Interviewer: What is the target, and where does the binder sit?

Designer: It is a bacterial HTH arsR-type domain-containing protein. An antibody Fv is modelled against a mostly helical surface with adjoining loops. Every structure and verdict here comes from computation, not measurement.

Interviewer: The target sequence is: MNLLKINKVLANQTRLDILKWLKNPEKNFPPHQDIKHFDFGVCVNNIRDKSGLSQSTISLYMSTMENVKLVILTRVGKWSYYKRNEETIANYLAEISKQLI

The starting Fv, numbered sequentially along each chain, is: VH: QVQLVQSGAEVKKPGASVKVSCKASGYTFEDYIIEWVRQAPRQGLEWMGEIDPLLGITRLNQKFKDRVTMTRDTSTSTVYMELSSLRSEDTAVYYCARLDERGAMDYWGQGTLVTVSS VL: DIVMTQTPLSLSVTPGQPASISCRSSQSLVGRYGHIFLYWYLHKPGQPPQLLIYEASKRASGVPDRFSGSGSGTDFTLKISRVEAEDVGVYYCMQGRDNPTTFGGGTKVEIK

Predicted starting complex, target first:
Amino acid sequence: MNLLKINKVLANQTRLDILKWLKNPEKNFPPHQDIKHFDFGVCVNNIRDKSGLSQSTISLYMSTMENVKLVILTRVGKWSYYKRNEETIANYLAEISKQLI
Amino acid sequence: QVQLVQSGAEVKKPGASVKVSCKASGYTFEDYIIEWVRQAPRQGLEWMGEIDPLLGITRLNQKFKDRVTMTRDTSTSTVYMELSSLRSEDTAVYYCARLDERGAMDYWGQGTLVTVSS
Amino acid sequence: DIVMTQTPLSLSVTPGQPASISCRSSQSLVGRYGHIFLYWYLHKPGQPPQLLIYEASKRASGVPDRFSGSGSGTDFTLKISRVEAEDVGVYYCMQGRDNPTTFGGGTKVEIK
């Protein structure tokens, strides 16, 4: 786990907000028209629409979070879905607690 | 004040490569995505791709994917765009631009003319 | 790719008169939450492009209020209520909804 790299990625309000939204996807997002459940997470288009930022910005933000394993990407056809990586988030919190507490 | 300063004009032969630099100042370099856009003579603007300087993650227009490479050097606050296997139709002014949180290109470099001729 | 079509190709405008530029997209630029992924830029002679309008209708900082944007769905308009000499250049619409980012073909505005 690269703690400093994760800290840098989390130092962005929009990326934090996206992780918050993905915690309760059924509360925050409509299901995708082709996939009516959230087993794979949320389609990047819905994340874009909720954020109000461009597809370009949101696609790069999701790739950045996926690179440090904060989210998991699943591709279904032409669609990209993202969900929280709960293992990474739990390990990150444990490591922060170990070093600072 | 935000500034993007690009490298100077280049003249290249077909089949060569060109590497254009874009040096950022006046803001936190790693916080903003950098876009690359070109304009061929008597034509409109064409998006080439983008780089997030934080981790160097890129997204490239599929039209250029096999020929374009984008990199950054955080120690010099500089991004680079390299276009290989140059053709005459690659003659254009190449711009870098900072992408803001609204998804707008709010500050642009001065442009770099690349001329490809035999 | 979302195709962006601008009309007219060029305008010759008497100083102080209005100008209107149309931009049409091949797909809706309105997100599910009502955000509009449409932007306008002005490319003045000898300068890099500059942002005028974001979200179809919101003026960027420092842009005079004689510039206004409107529209939703697939049809968008940029209006200049009173064209001034400094408004000469090529105007571009841009969509940020889908990859790749795409621009309209441009509208050249000249003073006659």
């Amino acid at each position: 786990m690269n703690l400093l790299k994760i800290n840098k990625v989390l130092a962005n309000q929009t990326r934090l907000d996206i992780l918050k939204w993905l915690k309760n996807p059924e509360k925050n997002f409509p299901p995708h028209q082709d996939i009516k459940h959230f087993d794979f997470g949320v389609c990047v288009n819905n994340i874009r629409d909720k954020s109000g930022l461009s597809q370009s910005t949101i696609s790069l933000y999701m790739s950045t979070m996926e690179n440090v394993k904060l989210v998991i990407l699943t591709r279904v056809g032409k669609w990209s879905y993202y969900k929280r990586n709960e293992e990474t988030i739990a390990n990150y919190l444990a490591e922060i607690s170990k070093q600072l507490i | 004040q935000v500034q993007l300063v690009q490298s100077g004009a280049e003249v290249k032969k077909p089949g060569a490569s060109v590497k254009v630099s874009c040096k950022a100042s006046g803001y936190t370099f790693e916080d903003y995505i950098i876009e690359w856009v070109r304009q061929a003579p008597r034509q409109g603007l064409e998006w080439m791709g983008e780089i997030d300087p934080l981790l160097g993650i890129t997204r490239l227009n599929q039209k250029f994917k096999d020929r374009v490479t984008m990199t950054r050097d955080t120690s010099t606050s500089t991004v680079y765009m390299e276009l290989s296997s140059l053709r005459s139709e690659d003659t254009a002014v190449y711009y870098c631009a900072r992408l803001d949180e609204r998804g707008a290109m709010d500050y642009w470099g001065q442009g770099t003319l690349v001329t490809v001729s035999s | 790719d979302i195709v962006m079509t601008q009309t007219p190709l060029s305008l010759s405008v008497t100083p102080g008169q209005p100008a209107s530029i149309s931009c049409r997209s091949s797909q809706s630029l309105v997100g599910r939450y009502g955000h509009i992924f449409l932007y306008w830029y002005l490319h003045k002679p000898g300068q890099p492009p500059q942002l005028l309008i974001y979200e179809a209708s919101k003026r960027a900082s420092g842009v005079p209020d004689r510039f206004s944007g409107s529209g939703s769905g697939t049809d968008f308009t940029l209006k200049i209520s009173r064209v001034e000499a400094e408004d000469v250049g090529v105007y571009y619409c841009m969509q940020g909804r889908d990859n790749p980012t795409t621009f309209g073909g441009g509208t050249k505005v000249e003073i006659k």

What does heavy I33W do?

Designer: It is far inferior to the start by the score. Heavy I33, in CDR-H1, rests against target L60, and with tryptophan no reliable complex is predicted. The ring is probably too bulky.

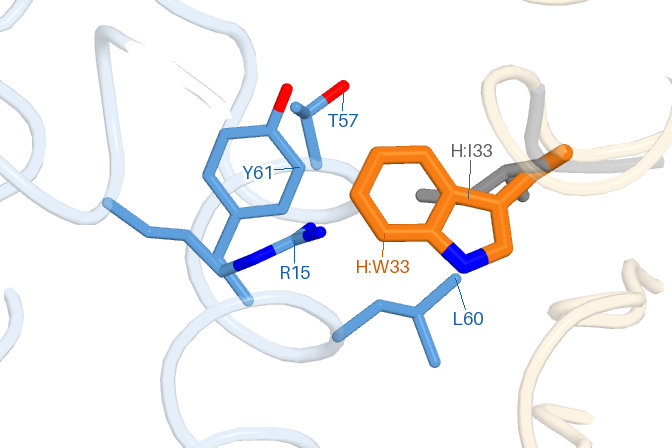
Heavy I33W near target T57, L60 and Y61, with the old side chain gray, the new orange and the target blue. Here and below, any dashes link polar atoms that lie close in one sampled model; the text follows the consensus of the predictions, so the two can differ.

Interviewer: And heavy I57R + light Y33P?

Designer: Far inferior by the score. Heavy I57 lies against target L60 and N67, while light Y33 meets target D49 and K50 and hydrogen-bonds to the N28 backbone. Afterwards the docking is uncertain. The added charge or proline's constraint on CDR-L1 could be responsible.

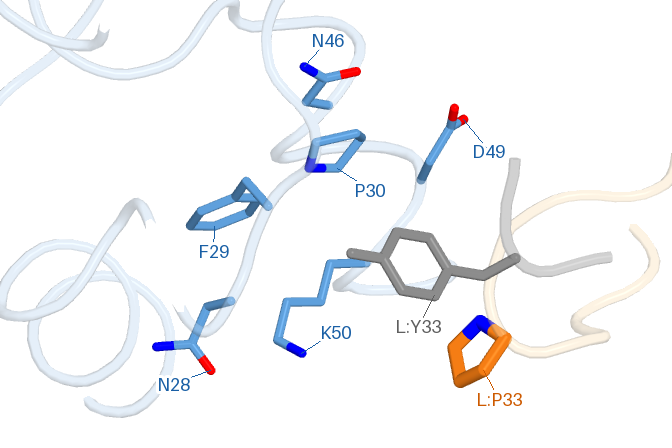
Light Y33P near target N28, D49 and K50.

Interviewer: How about heavy E30W?

Designer: By the score, it is inferior. This CDR-H1 glutamate grazes target K8, whereas tryptophan finds no lasting partner. Lost charge attraction may outweigh the hydrogen bonds that heavy E101 gains to target N12, T14 and Y61.

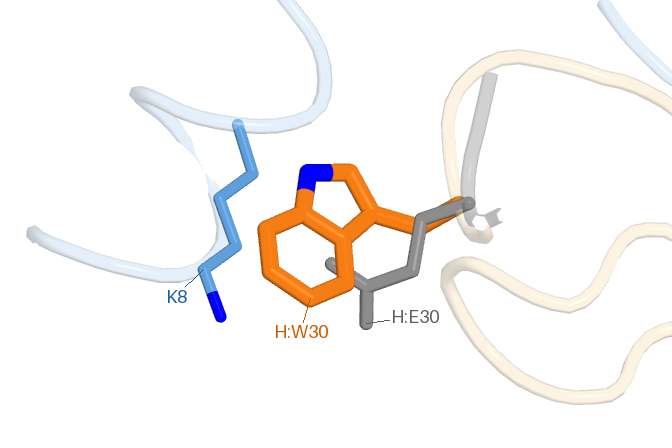
Heavy E30W beside target K8.

Interviewer: What comes of heavy L55Q + heavy D100S?

Designer: That design is far inferior by the score. Heavy L55 nestles against target K5, T64 and N67, while heavy D100 only brushes T57. The variant cannot be placed reliably. Making the leucine polar is the likelier cause, though neither swap is isolated.

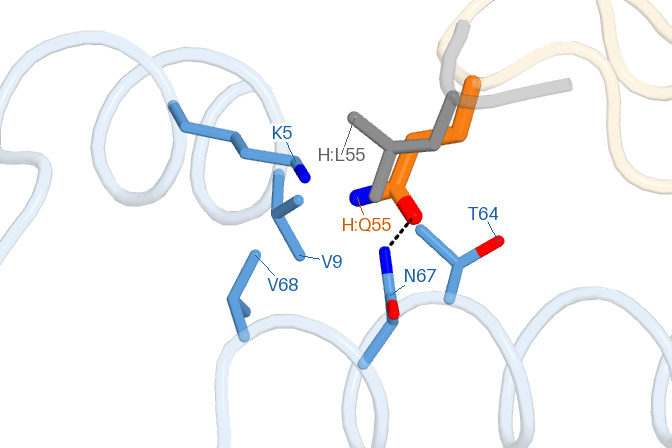
Heavy L55Q among target K5, T64 and N67.

Interviewer: And heavy L54G + light D98N?

Designer: The score makes it far inferior. Heavy L54 covers target K8 and V9, and light D98 forms a salt bridge with target R48. The swaps remove a hydrophobic side chain and a charge, and no dependable arrangement emerges.

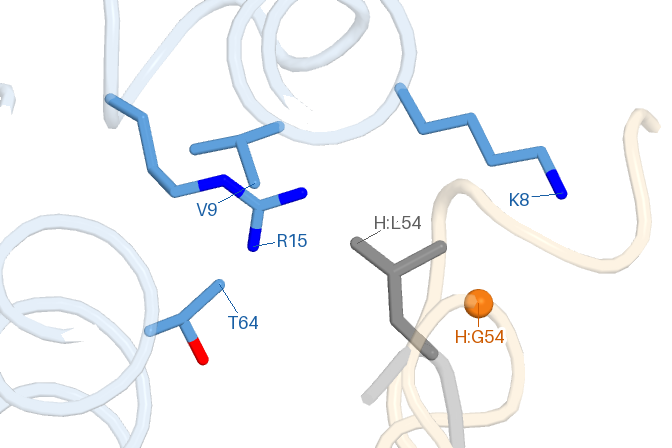
Heavy L54G near target K8 and V9.

Interviewer: What about heavy E30Q + light D98N?

Designer: Inferior by the score. Heavy Q30 loses the faint touch on target K8, and light N98 holds target R48 by a hydrogen bond instead of a salt bridge, though light R97 gains a bridge to target D49. Either lost charge may matter. The previous design shares light D98N, so its steeper fall suggests that heavy L54 matters.

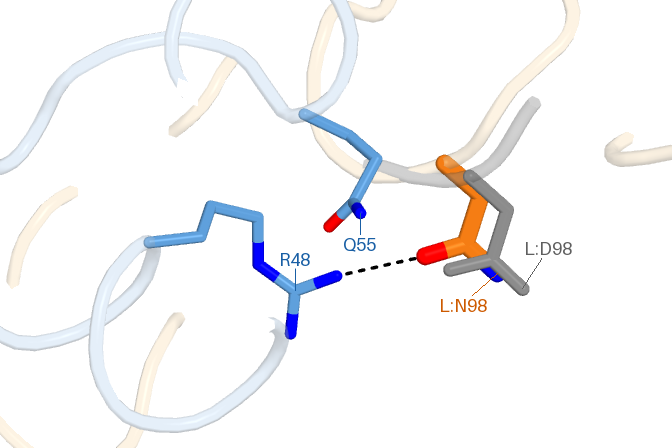
Light D98N near target R48 and Q55.

Interviewer: How does heavy E50Q + light Y33I fare?

Designer: It is about level with the start. Heavy Q50 loses the hydrogen bond to target S56, and light I33 the one to the target's N28 backbone, but both keep their packing. Those bonds may be dispensable, or offset by gains such as a salt bridge from heavy D52 to target R15.

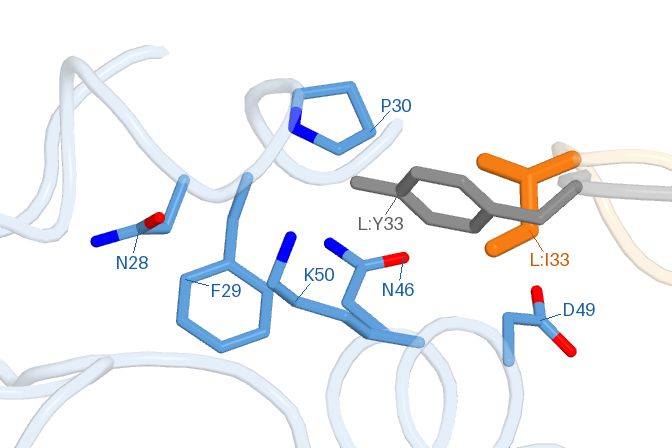
Light Y33I near target N28, D49 and K50.

Interviewer: And heavy I57L?

Designer: The score hardly moves. This CDR-H2 side chain trades target L60 and N67 for S63, so a similarly sized hydrophobic residue seems to serve equally well.

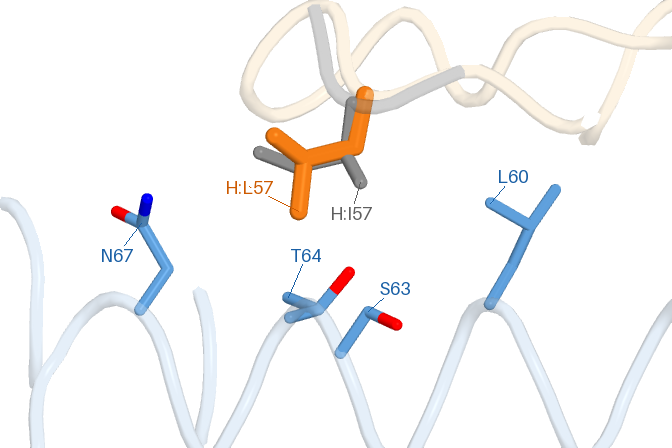
Heavy I57L near target L60, S63 and N67.

Interviewer: What happens with heavy E50Y?

Designer: It comes out inferior by the score. Tyrosine still lies against target S56 and L60 and now hydrogen-bonds to their backbones, but heavy R59 loses contact with L60. The larger ring may crowd its neighbour.

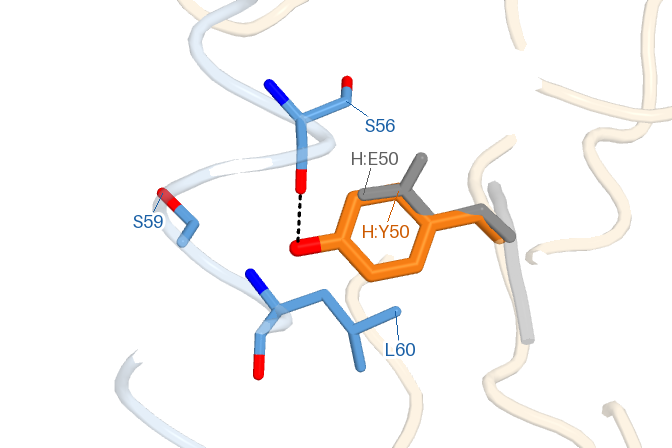
Heavy E50Y near target S56, S59 and L60.

Interviewer: And heavy L99A + light H35Y?

Designer: Roughly a tie, so the start remains the running best. Heavy A99 no longer reaches target T57, while light Y35 meets target G52 as histidine does. Heavy D52 loses its hydrogen bond to target T64, but heavy E101 picks up target N12, T14 and L53, perhaps compensating.

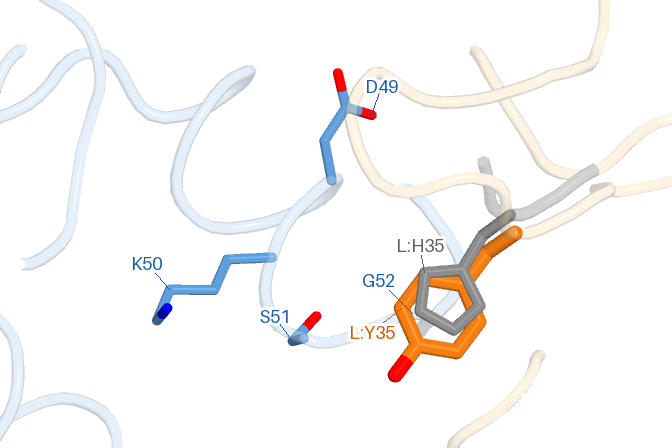
Light H35Y near target K50, S51 and G52.

Interviewer: What about heavy D52E + light Y39Q?

Designer: This design is superior by the score and becomes the running best, with both swaps kept. Heavy position 52 exchanges its hydrogen bond to target T64 for contact with L60, and light position 39 stops grazing target S54. Heavy I57 gains target S63 and T64, and heavy E101 hydrogen-bonds to target Y61. Glutamate's longer reach may help, but the credit cannot be divided.

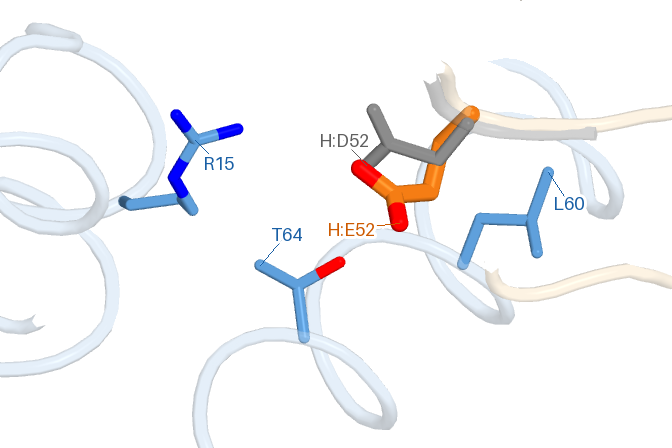
Heavy D52E near target R15, L60 and T64.

Interviewer: How does heavy I33V + heavy L99S compare?

Designer: By the score, it is far inferior to the running best. Heavy V33 still meets target L60, and heavy S99 loses only glancing contacts with target S54, S56 and T57. The contacts don't explain so large a drop.

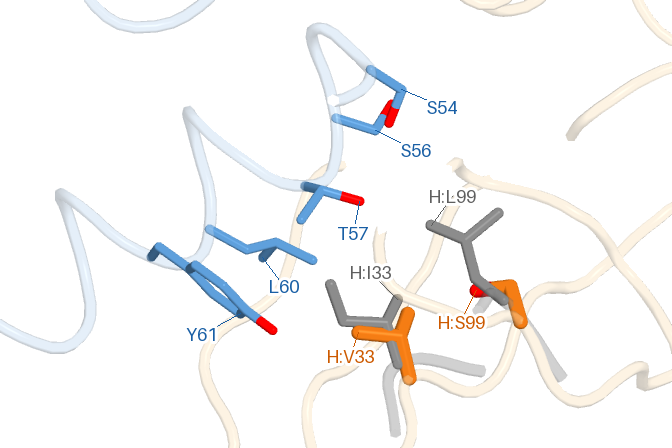
Heavy I33V + heavy L99S near target S54, S56, T57 and L60.

Interviewer: And heavy E50N + light N99V?

Designer: Essentially unchanged, so neither is kept. Heavy N50 retains the hydrogen bond to target S56, and light V99 settles against target Q55 and S56, where asparagine only skims Q55. Other shifts may cancel out: heavy E30 gains a salt bridge to target K8, while heavy E101 loses its bond to target Y61.

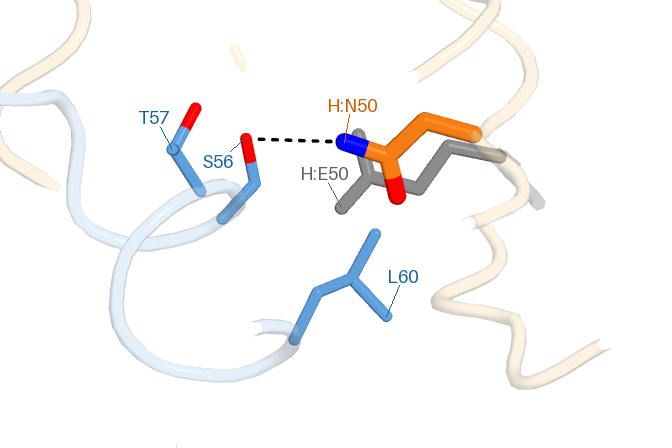
Heavy E50N near target S56, T57 and L60.

Interviewer: What does heavy E52L do?

Designer: It is superior by the score, giving a new running best. Leucine keeps glutamate's contact with target L60 and adds Y61. Heavy L55 also reaches target V9, although heavy R59 leaves L60. A nonpolar side chain probably suits this hydrophobic patch better than a carboxylate, which is costly to strip of water.

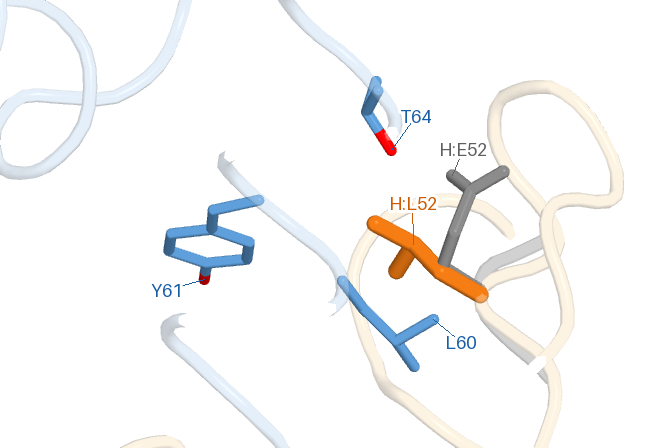
Heavy E52L near target L60, Y61 and T64.

Interviewer: And heavy D100T + light R97F?

Designer: Superior by the score, and both join the running best. Heavy T100 brushes target T57 just as aspartate does. In CDR-L3, light F97 keeps the packing and backbone hydrogen bond with target R48. It gives up a salt bridge to target D49, but no longer puts a positive charge beside R48. Relieved repulsion is a plausible reason, though neither swap appears alone.

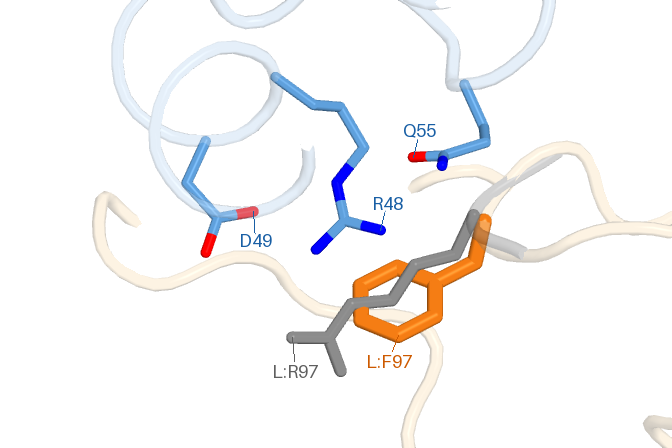
Light R97F near target R48, D49 and Q55.

Interviewer: How about heavy E35T?

Designer: It scores about the same and is not kept. Neither residue holds a lasting contact with the target, and the shifts elsewhere appear to balance.

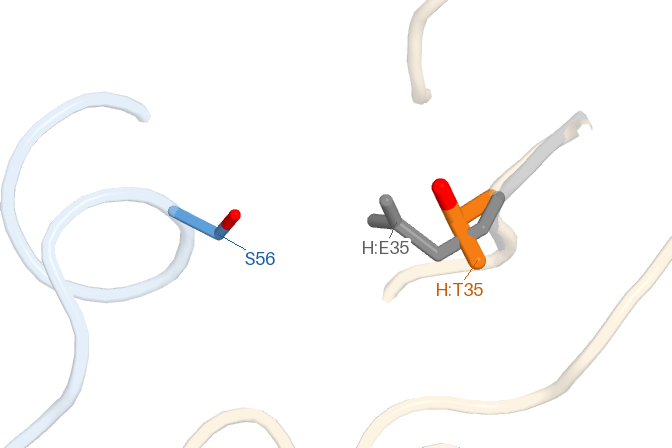
Heavy E35T near target S56.

Interviewer: Which design is best overall?

Designer: The one carrying heavy D52L + heavy D100T + light Y39Q + light R97F. It is far superior to the start by the score, and its interface is predicted with confidence.

Its sequence is: VH: QVQLVQSGAEVKKPGASVKVSCKASGYTFEDYIIEWVRQAPRQGLEWMGEILPLLGITRLNQKFKDRVTMTRDTSTSTVYMELSSLRSEDTAVYYCARLTERGAMDYWGQGTLVTVSS VL: DIVMTQTPLSLSVTPGQPASISCRSSQSLVGRYGHIFLQWYLHKPGQPPQLLIYEASKRASGVPDRFSGSGSGTDFTLKISRVEAEDVGVYYCMQGFDNPTTFGGGTKVEIK

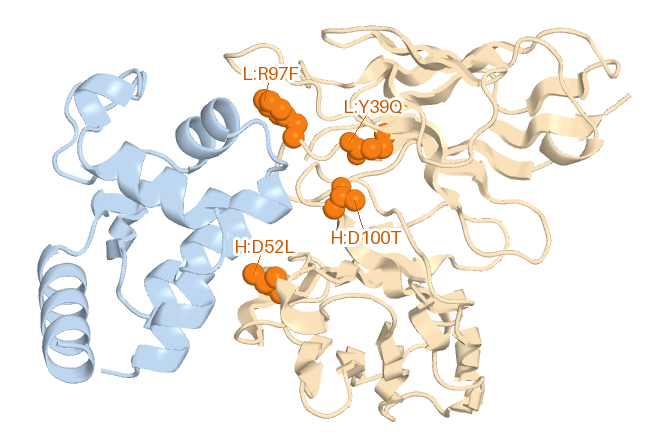
The final complex, with the target pale blue, the binder pale orange and the side chains that differ from the start as orange spheres.

Interviewer: So what does this target want from a binder?

Designer: The predictions favor medium-sized hydrophobic side chains along the target helix from T57 to N67: isoleucine at heavy 33, leucine at heavy 52 and 55, and either at heavy 57. Heavy L54 extends that surface over target K8 and V9.

Polar anchors lie alongside. Heavy E101 hydrogen-bonds to target N12 and Y61, and light G96 pairs backbones with target Q55. Heavy 50, facing target S56, takes glutamate or, in paired swaps, an amide. Light F37 and F97 lay rings against target R48, while light R32 and Y33 cover target D49.

The predictions argue against large rings at heavy 30, 33 and 50. Less firmly, since the evidence comes from paired swaps, they favor keeping the leucines at heavy 54 and 55, keeping the acids at heavy 30 and light 98, and avoiding positive charge beside target R48.